# Designing a minibinder for a grass leucine-rich repeat protein

The surface our binder covers runs from a hydrophobic patch near the target's N-terminus, across an exposed strand edge, and onto a sheet dotted with acidic side chains. The target is a leucine-rich repeat-containing N-terminal plant-type domain-containing protein from Poaceae, possibly just one domain of it.

Target: MAGTLNELILLNSGISSCIPPEIGKLDKLTVLDLSFNSIAGTLPDTIGNMRALEQLDVSHNMLAGEIPESICELPRLKNFTYSYNFFCGEPHRCLEVPRIDDRQNCIAGRPDQRSGEACIAFLHRPPVHCDAHGCIAPPNLPPPPPPVHAPPPPVY

Starting binder, 90 residues: MIDFEKLLKIILSASDKDVSFFFSNGILYIYGKLSEEEFKKLAKELGKVFKASFDDGSGPKVYLPRNYDEENQKIAEEKIKEYEEWRKKR

Predicted complex (target, then binder):
Amino acid sequence: MAGTLNELILLNSGISSCIPPEIGKLDKLTVLDLSFNSIAGTLPDTIGNMRALEQLDVSHNMLAGEIPESICELPRLKNFTYSYNFFCGEPHRCLEVPRIDDRQNCIAGRPDQRSGEACIAFLHRPPVHCDAHGCIAPPNLPPPPPPVHAPPPPVY
Amino acid sequence: MIDFEKLLKIILSASDKDVSFFFSNGILYIYGKLSEEEFKKLAKELGKVFKASFDDGSGPKVYLPRNYDEENQKIAEEKIKEYEEWRKKR
Repeated sequence: MAGTLNELILLNSGISSCIPPEIGKLDKLTVLDLSFNSIAGTLPDTIGNMRALEQLDVSHNMLAGEIPESICELPRLKNFTYSYNFFCGEPHRCLEVPRIDDRQNCIAGRPDQRSGEACIAFLHRPPVHCDAHGCIAPPNLPPPPPPVHAPPPPVY
Repeated sequence: MIDFEKLLKIILSASDKDVSFFFSNGILYIYGKLSEEEFKKLAKELGKVFKASFDDGSGPKVYLPRNYDEENQKIAEEKIKEYEEWRKKR
């Protein structure tokens, strides 16, 4: 990566869909702020490749799943804000980051989380699955024959 | 709504440039070492994603349509000031 792109600040920008794993290719970034958007899916573990990152803010989105431990192992990360999402897993290593904000998620045992009712309601929504390019995938239901775009059921 | 995959492809295409991106008050600021031609090309591609097509001539910035959440804008302005102050300390 030949660039000197040091900051990507896109808070409150009307962004939706998922974070593409290719975000990790911006390995010169010191600041990544995607807060106050409608981003769904999981936080990609390729962010753990962004070794220059000092500040990461993904708060106020619809992110879910487990925080990748590789992000919390980033050597220069000083401020990691992921409040107001639906994360349900938080590696213990993340509590060692100098400053975190994990409020208003679904992380068992942590203070100031969303109500159990809110977390359960979110889990009963159709899950959002992003493909390798960060696109929203169909819900993870039993693999039915695809109705419109698919051939007859595969013979696997 | 803005498709992040399409946005990121455009950002990656500029990754060999010395640029930074800020969003403030409905304007996406792009600054760094860009020629006028490089800026026009980048602004054209960003206009496809943000559904805006403009080049106001005042430097590397792109005006976004008013599809952002205005109630969050006050929080965004405070956050942007914090980043500006942090950047000055470097």

All structures and binding changes here come from computer prediction, not from experiments. Residues belong to the binder unless labeled as the target's.

## Trial 1: I2→K, N72→E

Loop residue I2 lies against target G14 and I15, while N72 in helix 3 touches target F36. The pair is predicted to be neutral, so the starting design remains the current lead. K2 gives up the old contacts and only grazes target S17, suggesting that they are dispensable. E72 still meets target F36.

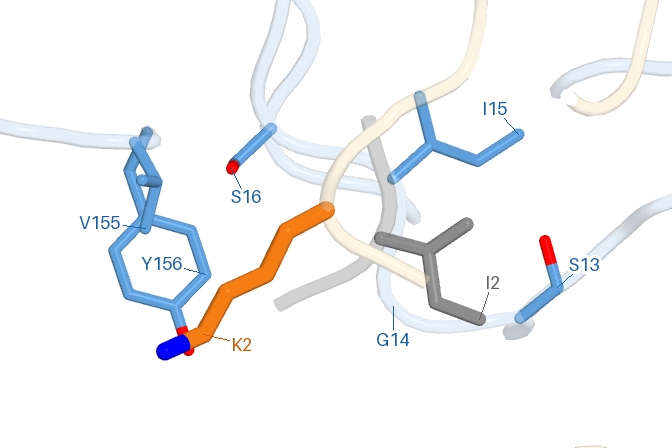
I2→K near target G14, I15 and S16, with the old side chain gray, the new one orange and target residues blue. The close-ups each come from a single predicted structure, whose polar contacts are dashed; some don't hold up in repeat predictions, and the text doesn't count them.

## Trial 2: L8→G, F23→M

L8 in helix 1 rests on target P20, E22 and I23. F23 in strand 1 pairs its backbone with target I9 and touches target S13. These mutations are predicted to be harmless but bring no gain, and are dropped. M23 preserves both contacts. G8 loses most of its packing, though F4 now reaches target I23 and may compensate.

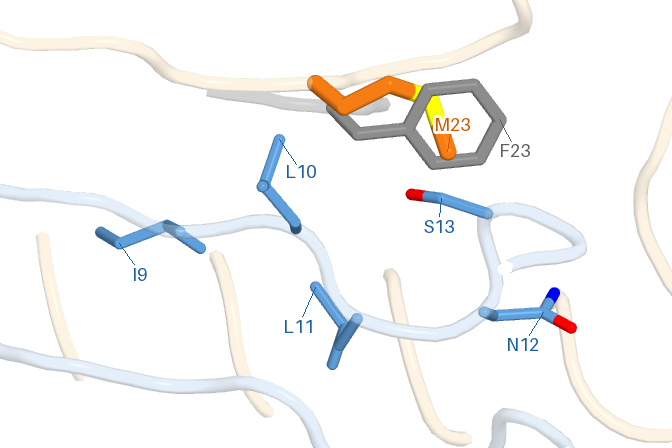
F23→M beside target I9 through S13.

## Trial 3: I11→L, L28→I

I11 in helix 1 contacts target L8 and L26, and L28 in strand 2 brushes target L10. Predicted binding is about the same, and the current lead stays. L11 keeps only target L8, while I28 settles against target L10, plausibly an even trade of hydrophobic contacts.

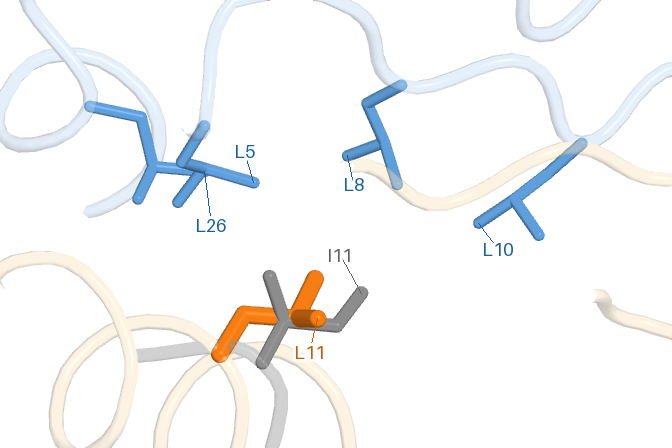
I11→L among target L5, L8, L10 and L26.

## Trial 4: V19→I, F23→H

Both sit in strand 1, V19 skimming target T4 through N6 and F23 lying on target S13. The result is predicted to bind more tightly and becomes the current lead. I19 makes little contact, but H23 keeps the strand pairing, touches target N12 and hydrogen-bonds to the backbone of target L11. Phenylalanine's ring cannot form that bond, making histidine the likelier contributor, though neither mutation is tried alone.

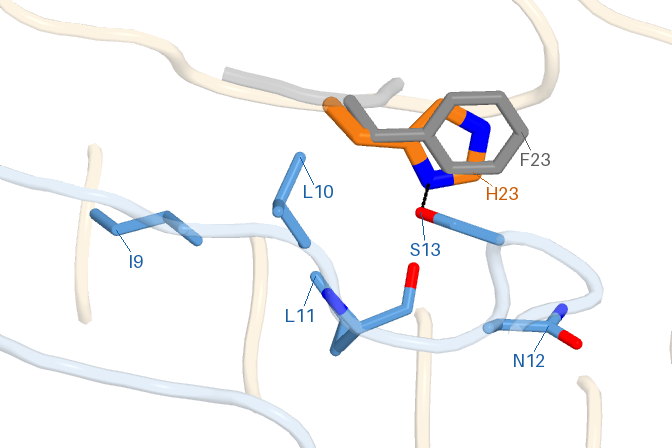
F23→H beside target I9 through S13.

## Trial 5: F4→V, F22→Y

F4 in helix 1 nestles among target I15, I19, P20 and L34, and F22 in strand 1 covers target I9. The changes are expected to hurt and are discarded. Y22 keeps its contact, but V4 loses target I19, P20 and L34. Valine is probably too short to fill this pocket.

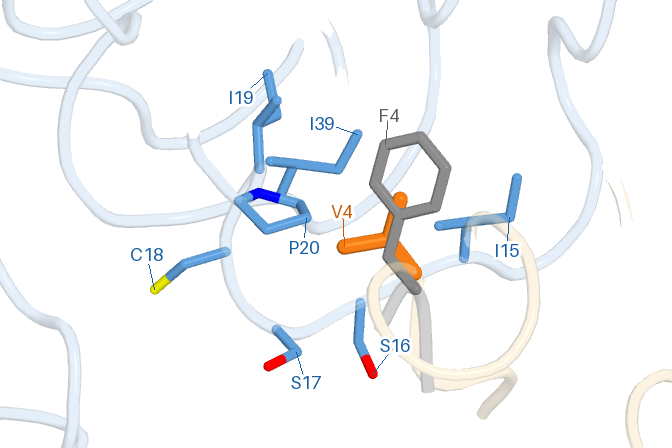
F4→V near target I15, I19 and P20.

## Trial 6: L8→D, R87→H

L8 leans on target P20, E22 and I23, while R87 in helix 3 forms a salt bridge with target E7. This variant is predicted to bind far more weakly and is set aside. No reliable pose emerges. Since glycine was tolerated at position 8, a negative charge near target E22 is a better suspect than lost packing. Giving up arginine's charge could also matter.

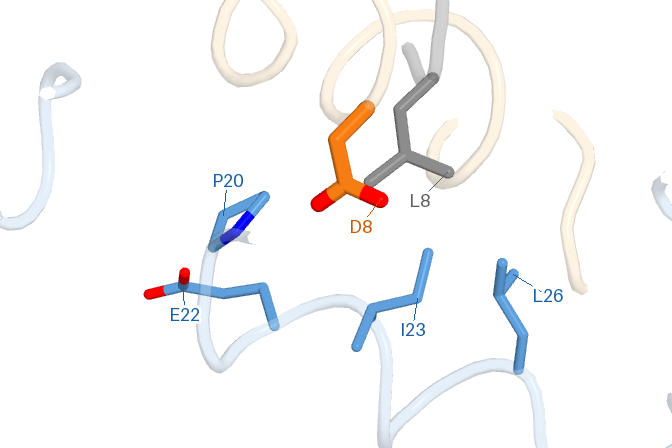
L8→D near target P20, E22, I23 and L26.

## Trial 7: L64→H, N72→Q

Loop residue L64 has no lasting target contact, and N72 touches target F36. The pair is computed to be unfavorable, so the current lead holds. The binder shifts, neither new residue engages the target steadily, and Y68 leaves target N12. The contacts don't reveal which mutation is responsible.

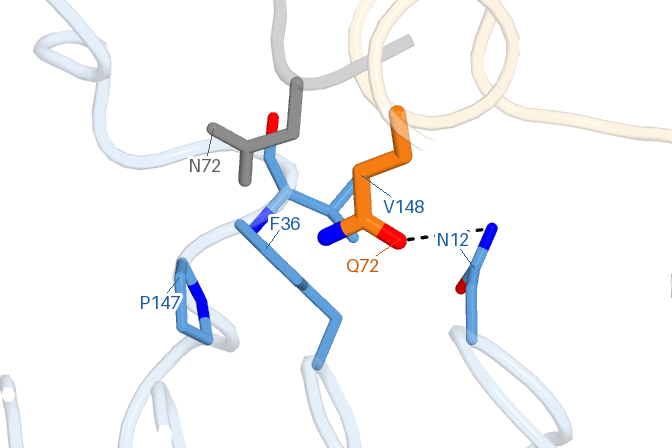
N72→Q with target N12 and F36, the old binder overlaid on the new pose.

## Trial 8: F22→L, S53→M, R90→Q

F22 covers target I9, S53 in helix 2 has no stable target contact, and the terminal R90 bonds with target E7 and T30. Together the mutations are predicted to be beneficial, and all are carried forward. L22 retains target I9, M53 finds no steady partner, and Q90's backbone bonds to target R99. The binder shifts, bringing H23 against target L10 and S13, and S24 against target Y156. That repositioning may explain the gain.

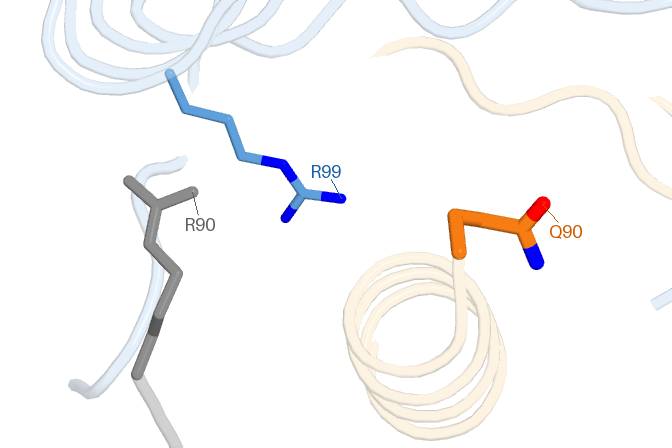
R90→Q near target R99, the old binder overlaid on the new pose.

## Trial 9: D18→L, E84→A

D18, in the loop before strand 1, hydrogen-bonds to target N6. E84 in helix 3 sits near the like-charged target E7. This pair is expected to help greatly, giving a new current lead. L18's backbone bonds to target T4 and L5, and F4 and L7 gain target L10. A84 makes no steady contact. Better backbone pairing and relief of charge repulsion could both contribute.

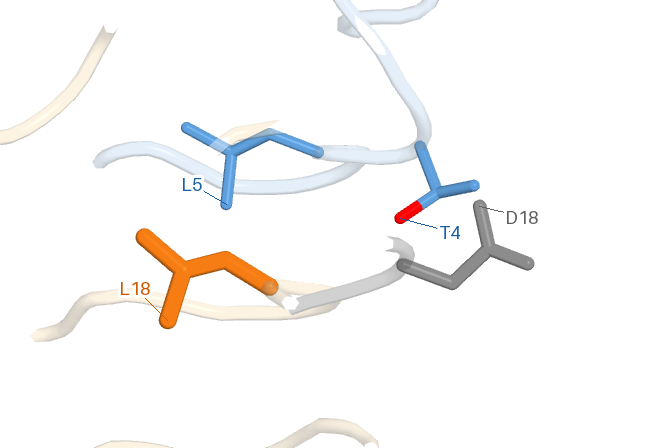
D18→L with target T4 and L5, the old binder overlaid on the new pose.

## Trial 10: S15→K, L18→P, S20→N

S15 in helix 1 bonds to target T4, L18 to target T4 and L5, and S20 in strand 1 to target E7. The combination is predicted to be strongly deleterious and is rejected. K15 moves to target K25 and L26, P18 touches only target G3, and N20 bonds to the backbone of target N6 and E7. Proline lacks an amide hydrogen and restricts the backbone, so it probably disrupts the pairing.

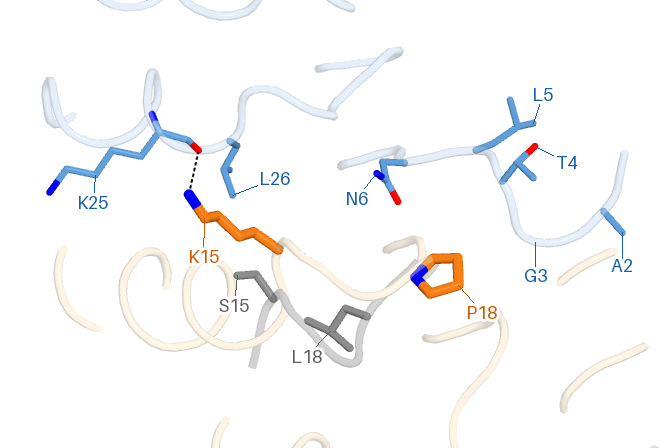
S15→K and L18→P near target A2 through N6, K25 and L26.

## Trial 11: S20→R, R87→E

S20 hydrogen-bonds to target E7, and R87 by now forms a salt bridge with target D57. Much weaker binding is predicted, leaving the current lead in place. R20 gains a salt bridge to target E7, but E87 merely grazes target Q55. Reversing a charge beside the acidic sheet is a likely cost, as may be the bulk at position 20.

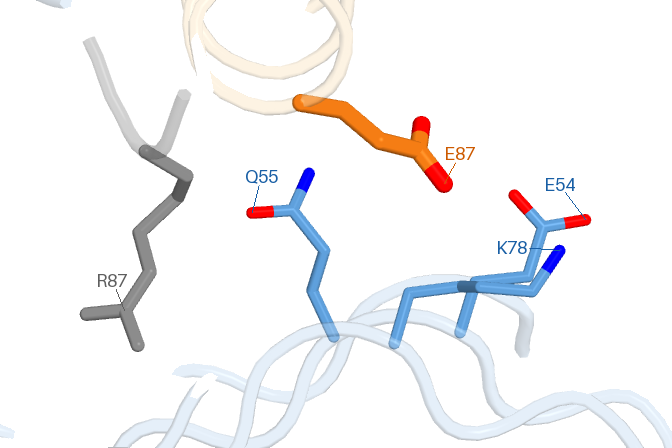
R87→E near target E54, Q55 and K78, the old binder overlaid on the new pose.

## Trial 12: F4→Y, D16→S

F4 occupies its pocket, which now includes target L10, while loop residue D16 skims target G3 and T4. The mutations are computed to be highly unfavorable and are not kept. S16 gains a backbone bond to target T4, but Y4 loses target L10 and the backbone bond to target S17. Its hydroxyl may fit poorly in these nonpolar surroundings.

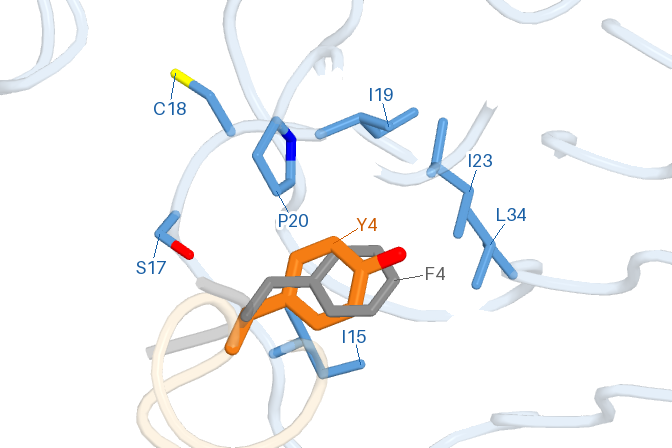
F4→Y among target I15, I19, P20 and L34.

## Trial 13: L12→I, L18→P, S24→N

L12 in helix 1 contacts target K25 and L26, L18 pairs with target L5, and S24 in strand 1 touches target Y156. The set is expected to hurt badly and is abandoned. The binder shifts: I12 adds target E22, N24 loses steady contact, and P18 again forfeits the backbone bonds, making proline a recurring suspect.

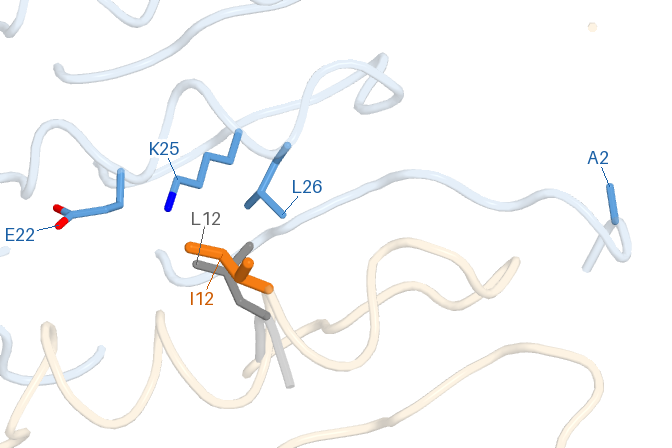
L12→I near target A2, E22, K25 and L26.

## Trial 14: S20→N, R87→K

S20 bonds to target E7, and R87 both presses on target D57 and pairs with its charge. The variant is predicted to bind more weakly, so the current lead stands. K87 keeps the salt bridge without the packing, and N20 loses the hydrogen bond. Either position may need a particular shape as well as the right polarity.

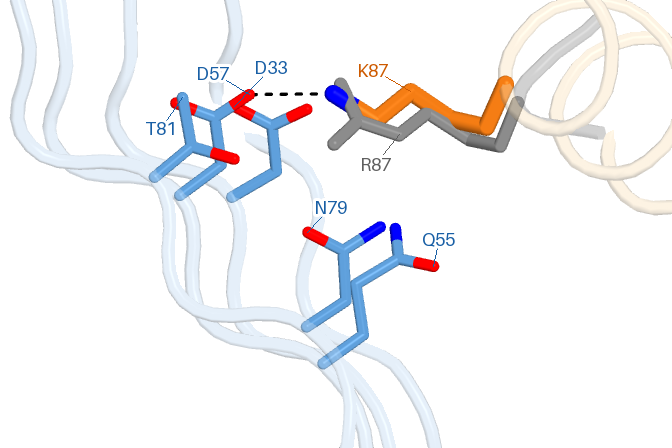
R87→K near target D33, Q55 and D57.

## Trial 15: K17→L, S24→N

Loop residue K17 brushes target T4, and S24 rests on target Y156. These changes are predicted to be very harmful and go no further. L17 stays peripheral, while N24 touches target L11 and Y156. H23 and K79 lose their bonds to those residues' backbones, hinting that asparagine crowds this corner.

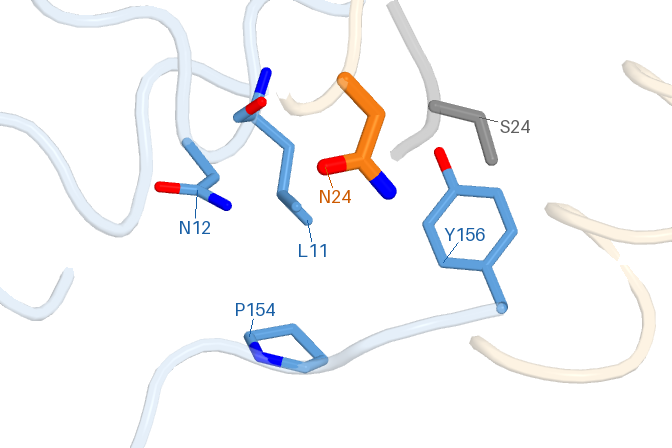
S24→N near target L11, N12, P154 and Y156.

## Trial 16: H23→F, S24→D

H23 hydrogen-bonds to target I9, L11, S13 and Y156, with S24 also against target Y156. The pair is predicted to be deleterious, and the current lead is retained. D24 still touches target Y156, but of the hydrogen bonds F23 keeps only the pairing with target I9. This fits a preference for histidine, although aspartate may share the blame.

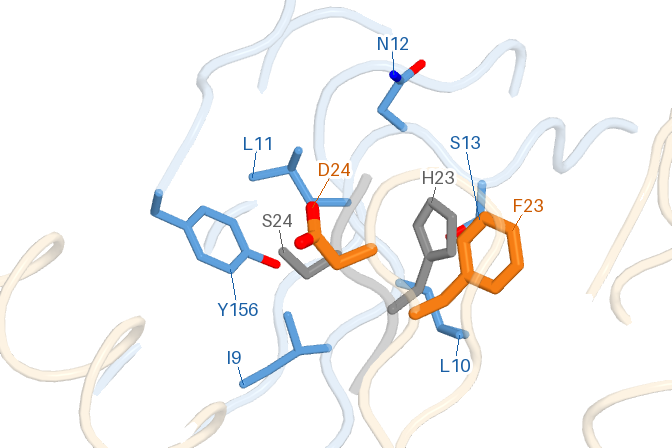
H23→F and S24→D beside target I9 through S13 and Y156.

## Trial 17: F4→W, E5→K, W86→Y

F4 fills its pocket, E5 in helix 1 contacts target H133 and G134, and W86 in helix 3 spans target L11, P154 and Y156. The trio is computed to be very unfavorable and is not adopted. W4 keeps the pocket contacts, K5 switches its hydrogen bond from target G134 to A132, and Y86 retains only target P154. Lost packing at position 86 or crowding at position 4 could be the cause.

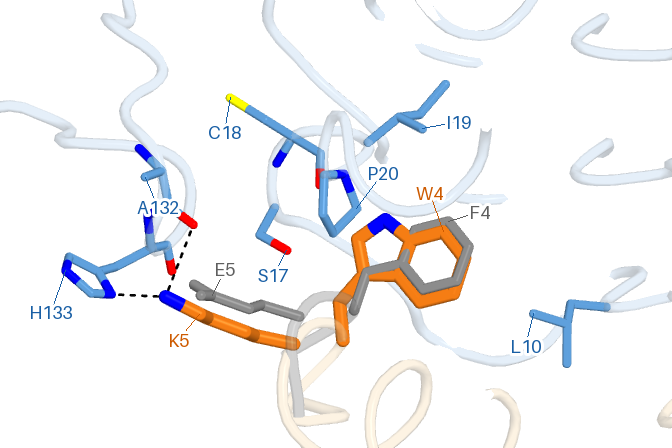
F4→W and E5→K near target I19, P20, A132 and H133.

## What this target wants

The best design comes from trial 9 and is predicted to bind far more tightly than the start. It carries D18→L, V19→I, F22→L, F23→H, S53→M, E84→A and R90→Q.

Final binder: MIDFEKLLKIILSASDKLISFLHSNGILYIYGKLSEEEFKKLAKELGKVFKAMFDDGSGPKVYLPRNYDEENQKIAEEKIKEYAEWRKKQ

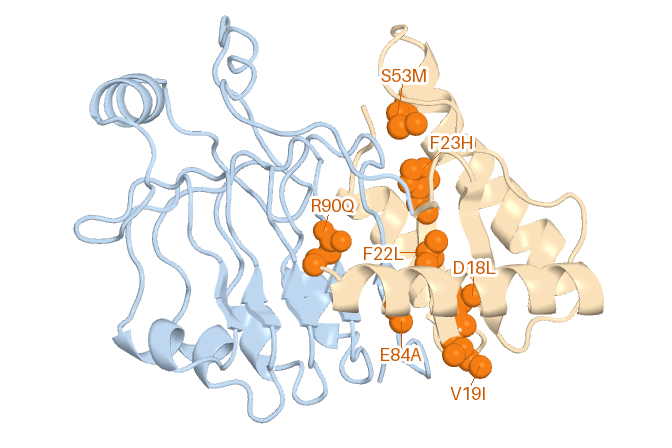
The final complex, with the target pale blue, the binder pale orange and changed side chains as orange spheres.

Because mutations came in groups, individual preferences are inferences. The predictions favor unbroken backbone pairing from binder positions 18 through 23 along the target's strand edge, with leucine at 18, a hydrogen-bonding histidine at 23 and small serines at 20 and 24.

On one side, they favor phenylalanine at 4 in the hydrophobic pocket, over valine, tyrosine or tryptophan. On the other, Y83 bonds to target D33, W86 covers target L11 and the target's C-terminal tail, and arginine at 87 suits target D57.

The predictions argue against proline at 18, larger residues at 20 and 24, and acidic side chains at 8, 84 or 87, where they would sit near the target's own negative charges.